# How a helical minibinder sat on glycine cleavage system H protein

The starting design was a 69-residue minibinder that laid two helices across a patch of strands and loops on the glycine cleavage system H protein from Branchiostoma. Every structure and binding effect described here was computed, and none was measured.

Target sequence: MAAVAMRCARGLAFGATKLLTSTQTPTYYGAQTFRRFSRTVTAFDSVKKFTKDHEWISMDGTTGTIGITNHAQESLGELVYVDLPEVGKEVSKGEECGTVESVKAASDLLAPVSGVCIEVNSALEGAPELINKSPHEEGWILKMKLSKPEELEELMDEEAYQAFVKSEEQES

Starting binder: DNHRNMKDIRRLYKRIYGIQQEKKSLEEKKADFRNALARAEFLYDENPDNPEFRRDLQPIIDLLKFLIQ

Here is the predicted structure of the unmutated complex.
């Protein structure tokens, strides 16, 4: 019974129905076995922190992924160029670490926290509009290894950021 | 102001250099140079009362027009 080491449960639980009601719609199956649909591979929406300069950061361990918000990309318009930092560059919180540009506007990317750039999104060299299409996911700009993780406590959560954006829009 | 204007000049030169380093065909790079030219001309046209800034923009505009040919 070599199948003991290999559990090929084909034709799994039947009665699959679209009963899962998470905000993302996962879902169902199969034959003789009752099984619960585990969540499929879903795009995981990481919790983000925000700056007043409209950058976001999302953490995975000590690595932060950084981009600009949907509000920022709407304000800039269609991006045609991104200046990415060098991998290995040390930056301090608030230091310029890149630039995003449209025809009518350019904005500095300011580091939300201190650390070292360990990766850049090289897809942006050929497709800066990824930031417009998917600012919070595929349009990420760089990854940093944080040197001062306590700086995250100074950043806004999403609720505070949305309130900040509304207050900014009310200024003439 | 002058600080912001100097930054825009440096950004344009850095952008031209960056486009030159791209692993793209010449025709694709020319499309990128046209976008940079559009930015430079926008800055020029939006600042009629700043002749020093326009003077700094003119060589960038001329260079981009040359690179597009």
């Amino acid at each position: 019974m070599a199948a003991v080491a290999m559990r090929c449960a084909r034709g799994l639980a039947f009665g699959a129905t679209k009963l899962l009601t998470s905000t993302q719609t996962p879902t169902y199956y199969g034959a003789q076995t009752f099984r619960r649909f585990s969540r499929t591979v879903t795009a995981f929406d990481s919790v983000k922190k925000f700056t007043k300069d409209h950058e976001w950061i999302s953490m995975d361990g000590t690595t932060g992924t950084i981009g600009i918000t949907n509000h920022a990309q709407e304000s800039l318009g269609e991006l045609v160029y991104v200046d990415l930092p060098e991998v290995g560059k040390e930056v301090s919180k608030g230091e310029e670490c890149g630039t995003v540009e449209s025809v009518k506007a350019a904005s500095d990317l300011l580091a939300p926290v201190s650390g070292v750039c360990i990766e850049v999104n090289s897809a942006l060299e050929g497709a800066p509009e990824l930031i417009n299409k998917s600012p919070h996911e595929e349009g990420w700009i760089l990854k940093m290894k944080l040197s001062k993780p306590e700086e995250l406590e100074e950043l806004m959560d999403e609720e505070a950021y949305q309130a900040f954006v509304k207050s900014e829009e009310q200024e003439s | 102001d002058n600080h912001r204007n100097m930054k825009d000049i440096r950004r344009l030169y850095k952008r031209i250099y960056g486009i030159q380093q791209e692993k793209k065909s010449l025709e694709e790079k020319k499309a990128d140079f046209r976008n940079a030219l559009a930015r430079a001309e926008f800055l020029y046209d939006e600042n009629p009362d700043n002749p020093e800034f326009r003077r700094d923009l003119q060589p960038i505009i001329d260079l981009l027009k040359f690179l597009i040919q």

Helix 1 of the binder presented basic side chains to acidic ones on the target. Its K7 formed salt bridges with E96 and D108, R11 paired with D108 and rested on A106, K14 paired with D83, and R15 paired with E101 while lying against Y81. On helix 2, N35 met the target's V80, A38 met V103, and F42 leaned on K104. The binder's R39 lay against V103 and A105 and hydrogen-bonded to the backbone of V103 and K104.

Each mutant was compared with its parent, meaning the best design up to that point.

## The far end of helix 1

G18K versus the parent came out in the mutant's favor for predicted binding. The binder's glycine had only grazed target Y81, whereas lysine reached a salt bridge with D83 and a hydrogen bond to the backbone of L84. Binder K24, in the following loop, also gained a hydrogen bond to the backbone of target E125. The added reach and complementary charge probably helped, and replacing glycine may have steadied the helix. G18K was carried forward.

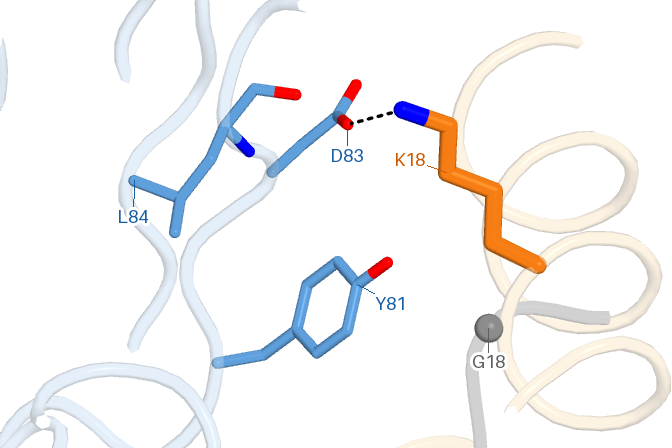
G18K beside target Y81, D83 and L84, with the old side chain in gray, the new one in orange and target residues in blue. Dashes in these pictures mark polar contacts in a single prediction; the text counts only contacts that most of the models share.

## The binding faces of both helices

F42T presumably made the binder far inferior to the parent, going by predicted binding. The phenylalanine on helix 2 had rested against target K104, and with threonine there the complex could not be modelled reliably. An aromatic ring can cover the hydrocarbon stem of a lysine, which threonine was probably too short to do. Its branched side chain is also less suited to a helix. F42 stayed.

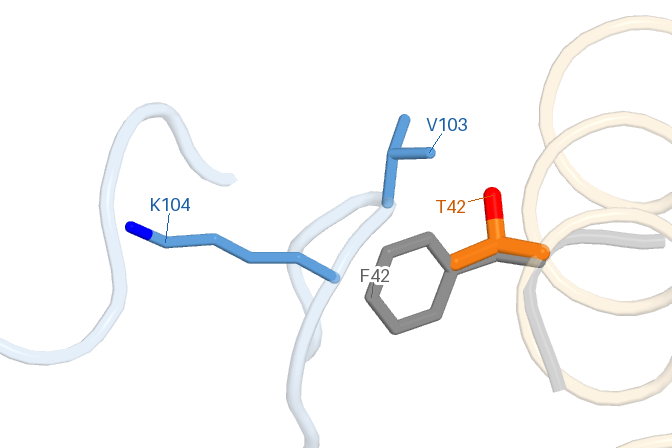
F42T with target V103 and K104.

Evaluating K14E/R15M suggested much poorer predicted binding. In the parent, these helix 1 residues had paired with target D83 and E101, with R15 also lying on Y81. The mutant had no dependable placement. Glutamate would face a like charge at D83, and methionine could not form a salt bridge with E101, so either change could have hurt. Neither was kept.

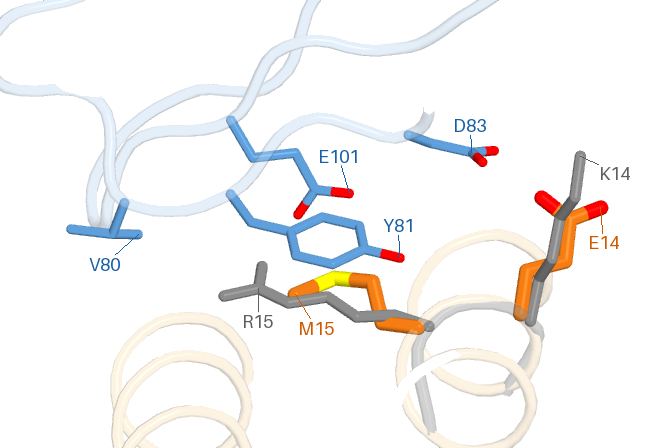
K14E/R15M laid onto the parent's pose, near target V80, Y81, D83 and E101.

What R11W/I19V did to modelled binding was reduce it sharply. On helix 1, R11 had covered target A106 and paired with D108, while I19 had only brushed Y81. No convincing complex emerged for the mutant. Trading a flexible cation for a bulky neutral ring seemed the likelier cause, although the valine's share could not be separated out. Both changes were dropped.

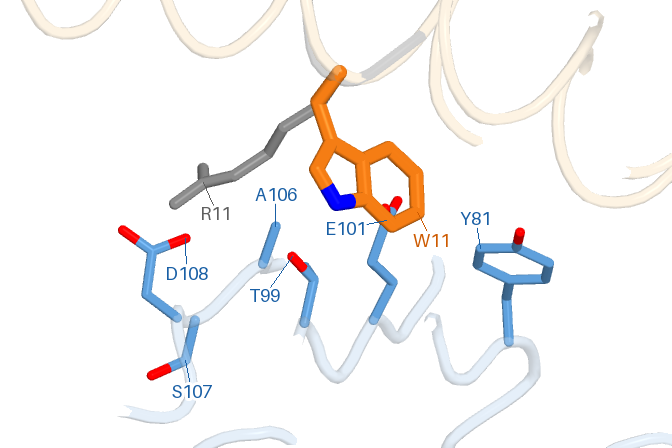
R11W laid onto the parent's pose, with target residues including E101, A106 and D108.

Between R11D/F42R and the parent, the predicted advantage went to the parent by a wide margin. The changes removed the binder side chains that had engaged target D108 and A106 from helix 1 and K104 from helix 2, and the mutant's position was left uncertain. Both plausibly introduced repulsion, with aspartate near D108 and arginine near K104. The parent was retained.

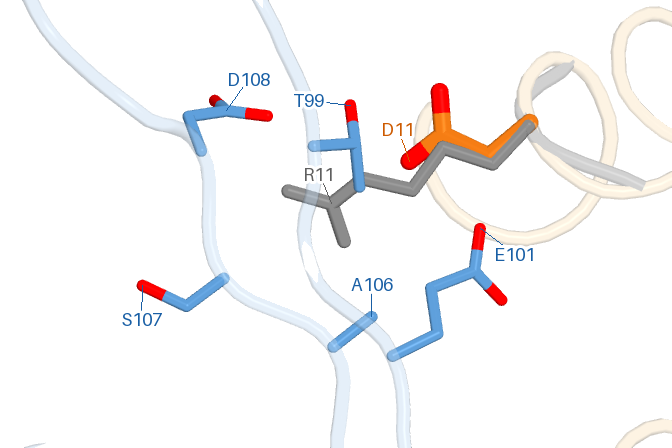
R11D superimposed on the parent's pose, near target T99, E101, A106, S107 and D108.

K24H/R39L was expected to make the binder much weaker than the parent. Loop residue K24 had hydrogen-bonded to the backbone of target E125, and R39 on helix 2 had held the V103 to A105 loop through packing and backbone hydrogen bonds. The mutant could not be placed with confidence. Leucine has no side-chain donors and histidine has less reach than lysine, so lost backbone recognition was a reasonable explanation for the pair. Neither change went forward.

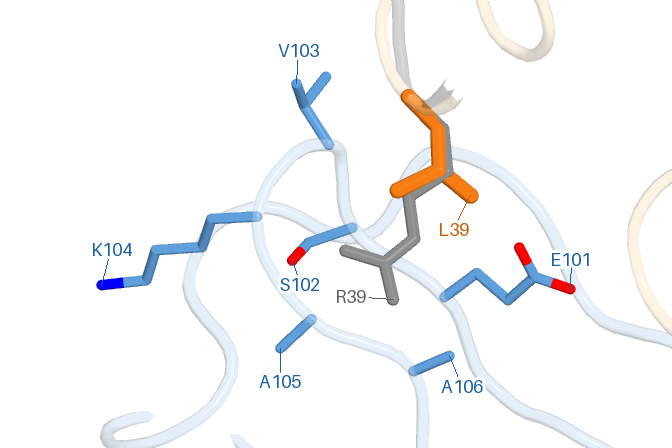
R39L laid onto the parent's pose, beside the target stretch from E101 to A106.

## The edges of the interface and the binder's loops

The calculation for Y13I/N50D suggested essentially unchanged binding. Neither binder position, 13 in helix 1 or 50 in a loop, had a lasting target contact before or after. Binder K18 did lose its hydrogen bond to the backbone of target L84, which hinted that this bond mattered little. With the two about level, the parent stayed.

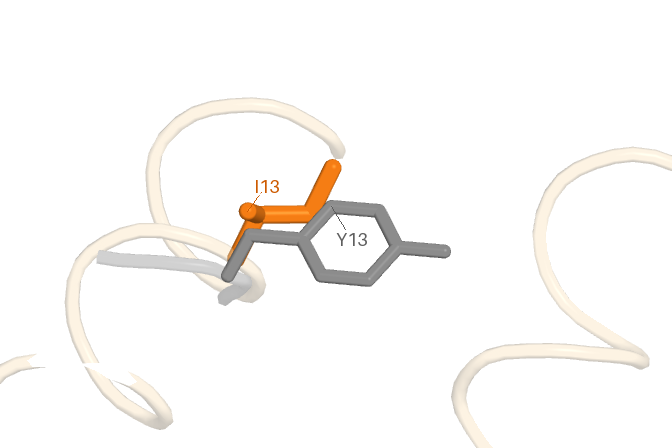
Y13I, with no target residue close enough to be drawn.

The predicted effect of E22R on binding was to improve it. Glutamate in this binder loop had made no persistent contact, but arginine settled against target Y81 and E125. Its long side chain and flat guanidinium group suit an aromatic neighbor. Reversing the charge near an acidic surface may have helped too, although no salt bridge with E125 appeared. E22R joined G18K in the parent.

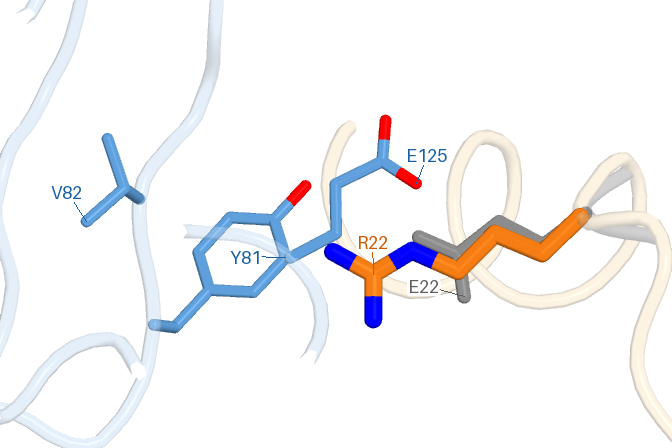
E22R with target Y81, V82 and E125.

## Along helix 1 and into the adjoining loop

R15L versus the new parent gave the parent a large lead in computed binding. The binder's arginine had lain against target Y81 while pairing with E101, and the leucine mutant found no reliable seat. Leucine could in principle pack against a tyrosine, but it is shorter and offers nothing to a carboxylate. Hydrophobic contact alone was apparently insufficient, and R15 stayed.

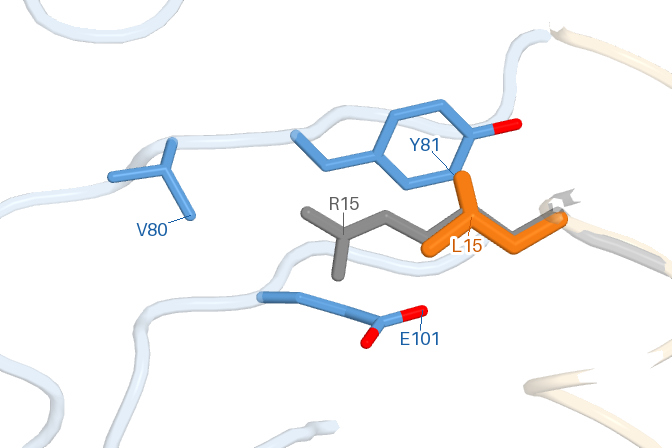
R15L laid onto the parent's pose, near target V80, Y81 and E101.

D8L was predicted to leave the binder far inferior to the parent. Neither aspartate nor leucine at this helix 1 position touched the target consistently, so the contacts did not explain the result. An effect on the binder's own structure was possible but unproven. D8 was retained.

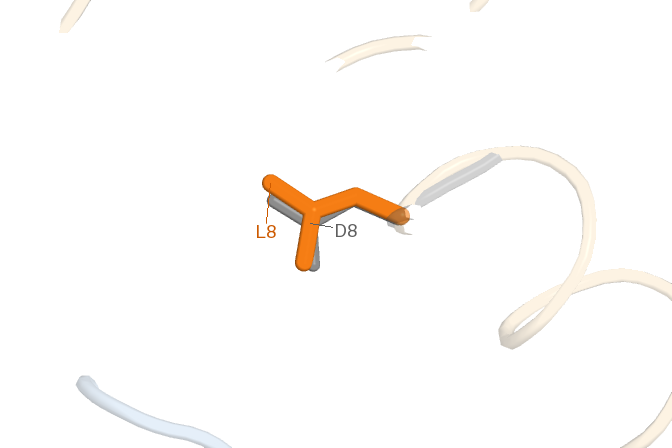
D8L with the parent laid onto the mutant's pose and no target residue near enough to draw.

Modelling K18R/R22K pointed to much poorer binding. At binder position 18, arginine still formed the salt bridge with target D83. At position 22, lysine only skimmed E125, where arginine had rested on both Y81 and E125. That lost packing was the visible difference, though a poorer fit at position 18 could also have contributed. The swap preserved net charge, so side-chain shape seemed to matter as well. It was not kept.

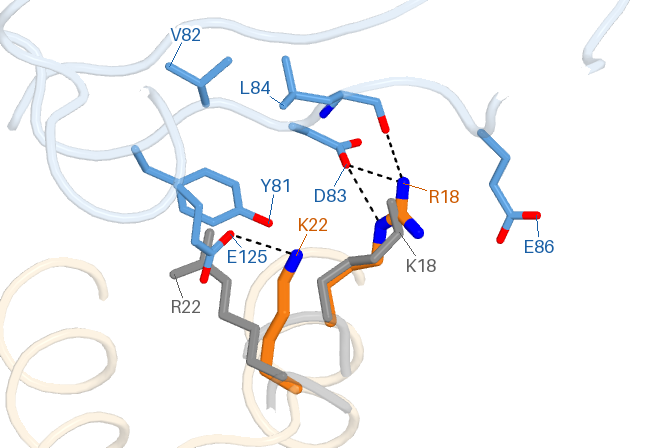
K18R/R22K with target residues including Y81, D83, L84 and E125.

What R15K did to predicted binding was lower it. The binder's lysine kept both the contact with target Y81 and the salt bridge with E101, so no missing interaction accounted for the decline. Arginine's broader, planar head may have served those partners better than a compact ammonium group could. The parent kept its arginine.

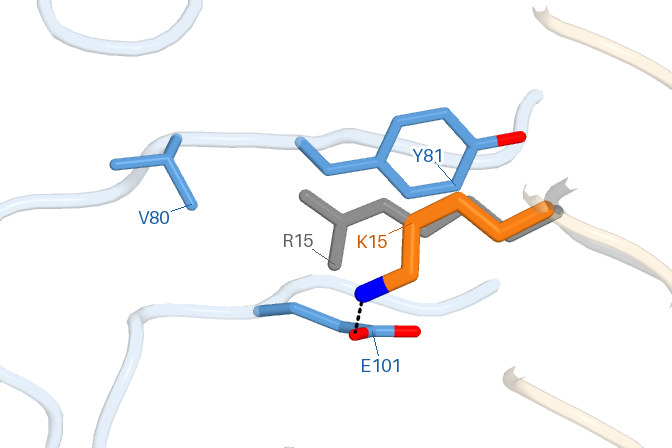
R15K with target V80, Y81 and E101.

Setting R15E against the parent gave the parent a large predicted advantage. The change put a negative charge where the binder's arginine had paired with target E101 and covered Y81, and no trustworthy arrangement of the complex resulted. Loss of the salt bridge, perhaps compounded by repulsion, was the likely reason. R15E was discarded.

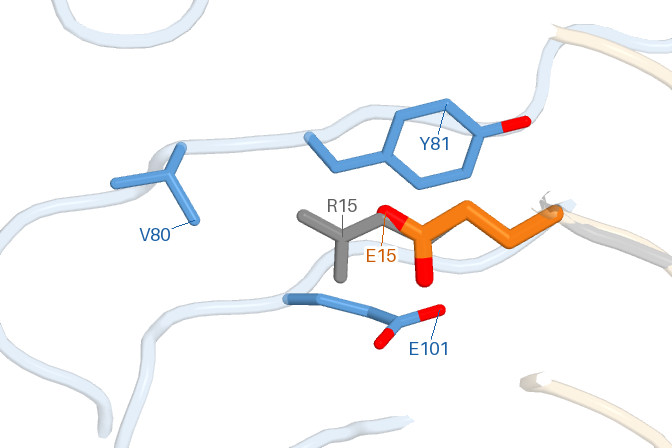
R15E superimposed on the parent's pose, beside target V80, Y81 and E101.

In terms of expected binding, R15G/R22M made the design much worse than the parent. Glycine at binder position 15 had no salt bridge with target E101 and scarcely reached Y81. Methionine at position 22 did not maintain arginine's contacts with Y81 and E125. The pair thus largely uncovered Y81 while removing positive charge, and neither change could be assigned the whole loss. Both arginines stayed.

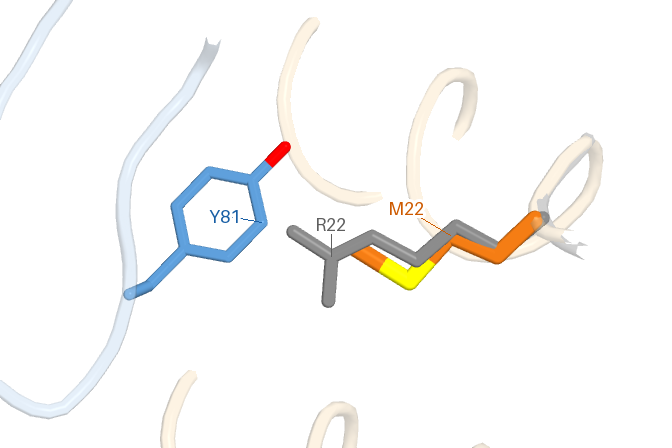
R22M near target Y81, with the parent laid onto the mutant's pose.

## Around the target's V80 to D83 strand

The prediction for R10K/N35L suggested better binding. Binder position 10 on helix 1 had no regular target contact as either arginine or lysine. On helix 2, leucine lay against target V80, as asparagine had. A nonpolar side chain is a more natural partner for valine than a polar amide, which made N35L the more plausible contributor, but neither change was tested alone. Both were carried forward.

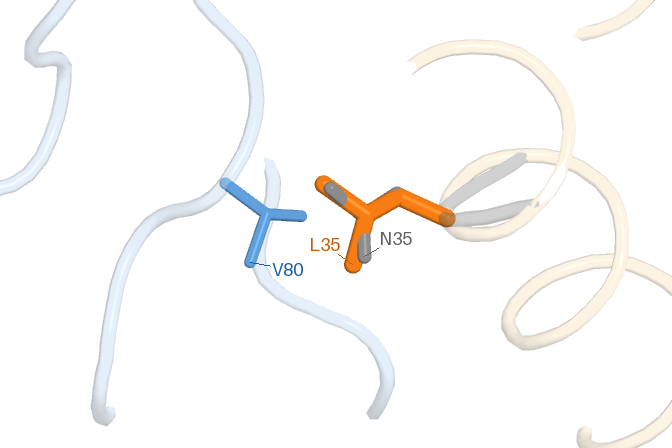
N35L beside target V80, with the parent laid onto the mutant's pose.

The computed effect of R22A was to weaken binding. In this parent, the binder's loop arginine rested against target E125, and alanine made no sustained contact. A methyl group was presumably too short to span the gap, and it also gave up the positive charge near that glutamate. R22 was retained.

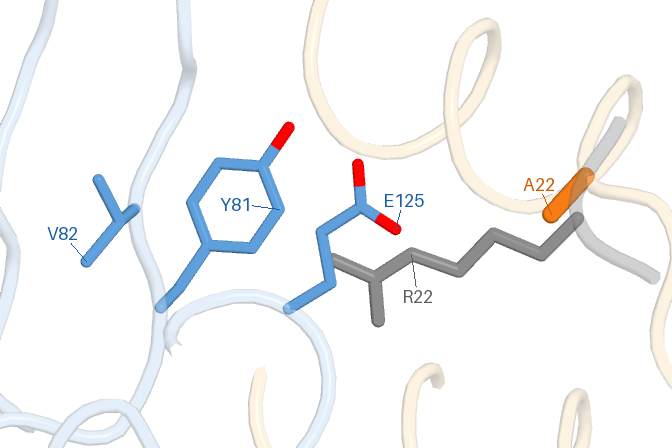
R22A with target Y81, V82 and E125.

K18F versus the parent went heavily the parent's way in predicted binding. The helix 1 lysine had paired with target D83, and the phenylalanine mutant had no well-defined position on the target. Although Y81 was nearby as a possible aromatic partner, a bulky neutral ring probably suited the space beside D83 poorly. K18 stayed.

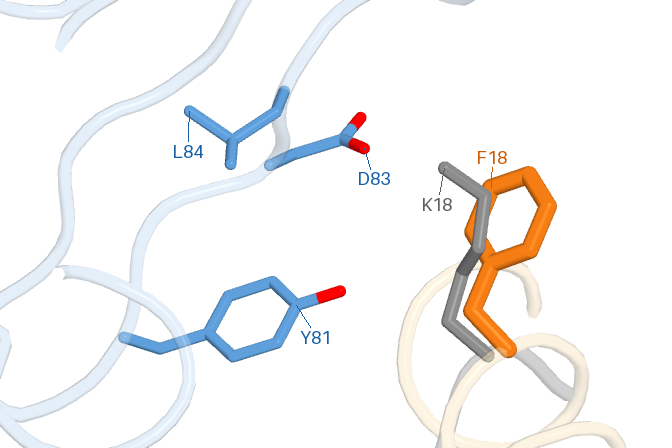
K18F laid onto the parent's pose, near target Y81, D83 and L84.

## The interface as a whole

The best design overall was R10K/G18K/E22R/N35L. It was predicted to bind far better than the starting design, and its interface was modelled with confidence. The earlier hydrogen bonds from binder K18 and K24 to the target backbone were no longer among its contacts.

Final binder: DNHRNMKDIKRLYKRIYKIQQRKKSLEEKKADFRLALARAEFLYDENPDNPEFRRDLQPIIDLLKFLIQ

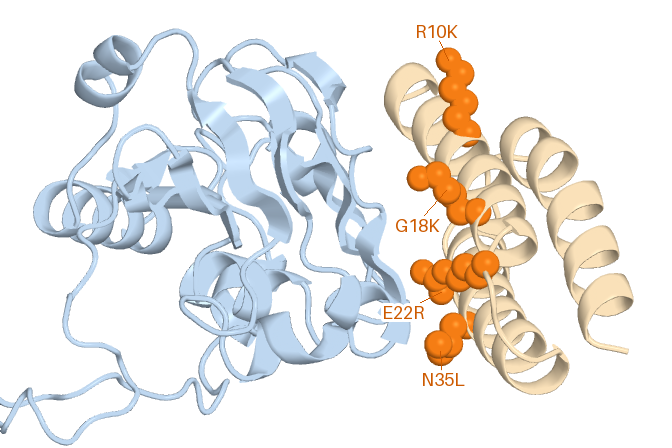
The whole final complex, with the target in pale blue, the binder in pale orange and the side chains of R10K/G18K/E22R/N35L as orange spheres.

For this target, the predictions favored a row of basic side chains on helix 1: K7 facing target E96 and D108, R11 facing D108, K14 and K18 facing D83, and R15 facing E101. The evidence was fullest at position 15, where arginine combined a salt bridge with packing against Y81 and even lysine fell short. Lysine was the preferred residue among those tried at position 18, as was arginine at loop position 22, within reach of target E125.

On helix 2, the favored design offered nonpolar L35 and A38 to target V80 and V103, the hydrogen-bond donors of R39 to the backbone of V103 and K104, and the ring of F42 to K104. Of these, only F42 was tested alone, and A38, like K7, was never varied.

The predictions argued against placing acidic or neutral residues where the binder's basic side chains met target carboxylates, against shortening R22 or F42, and against treating lysine and arginine as interchangeable. They also favored keeping D8 over leucine, even though that position had no lasting contact with the target.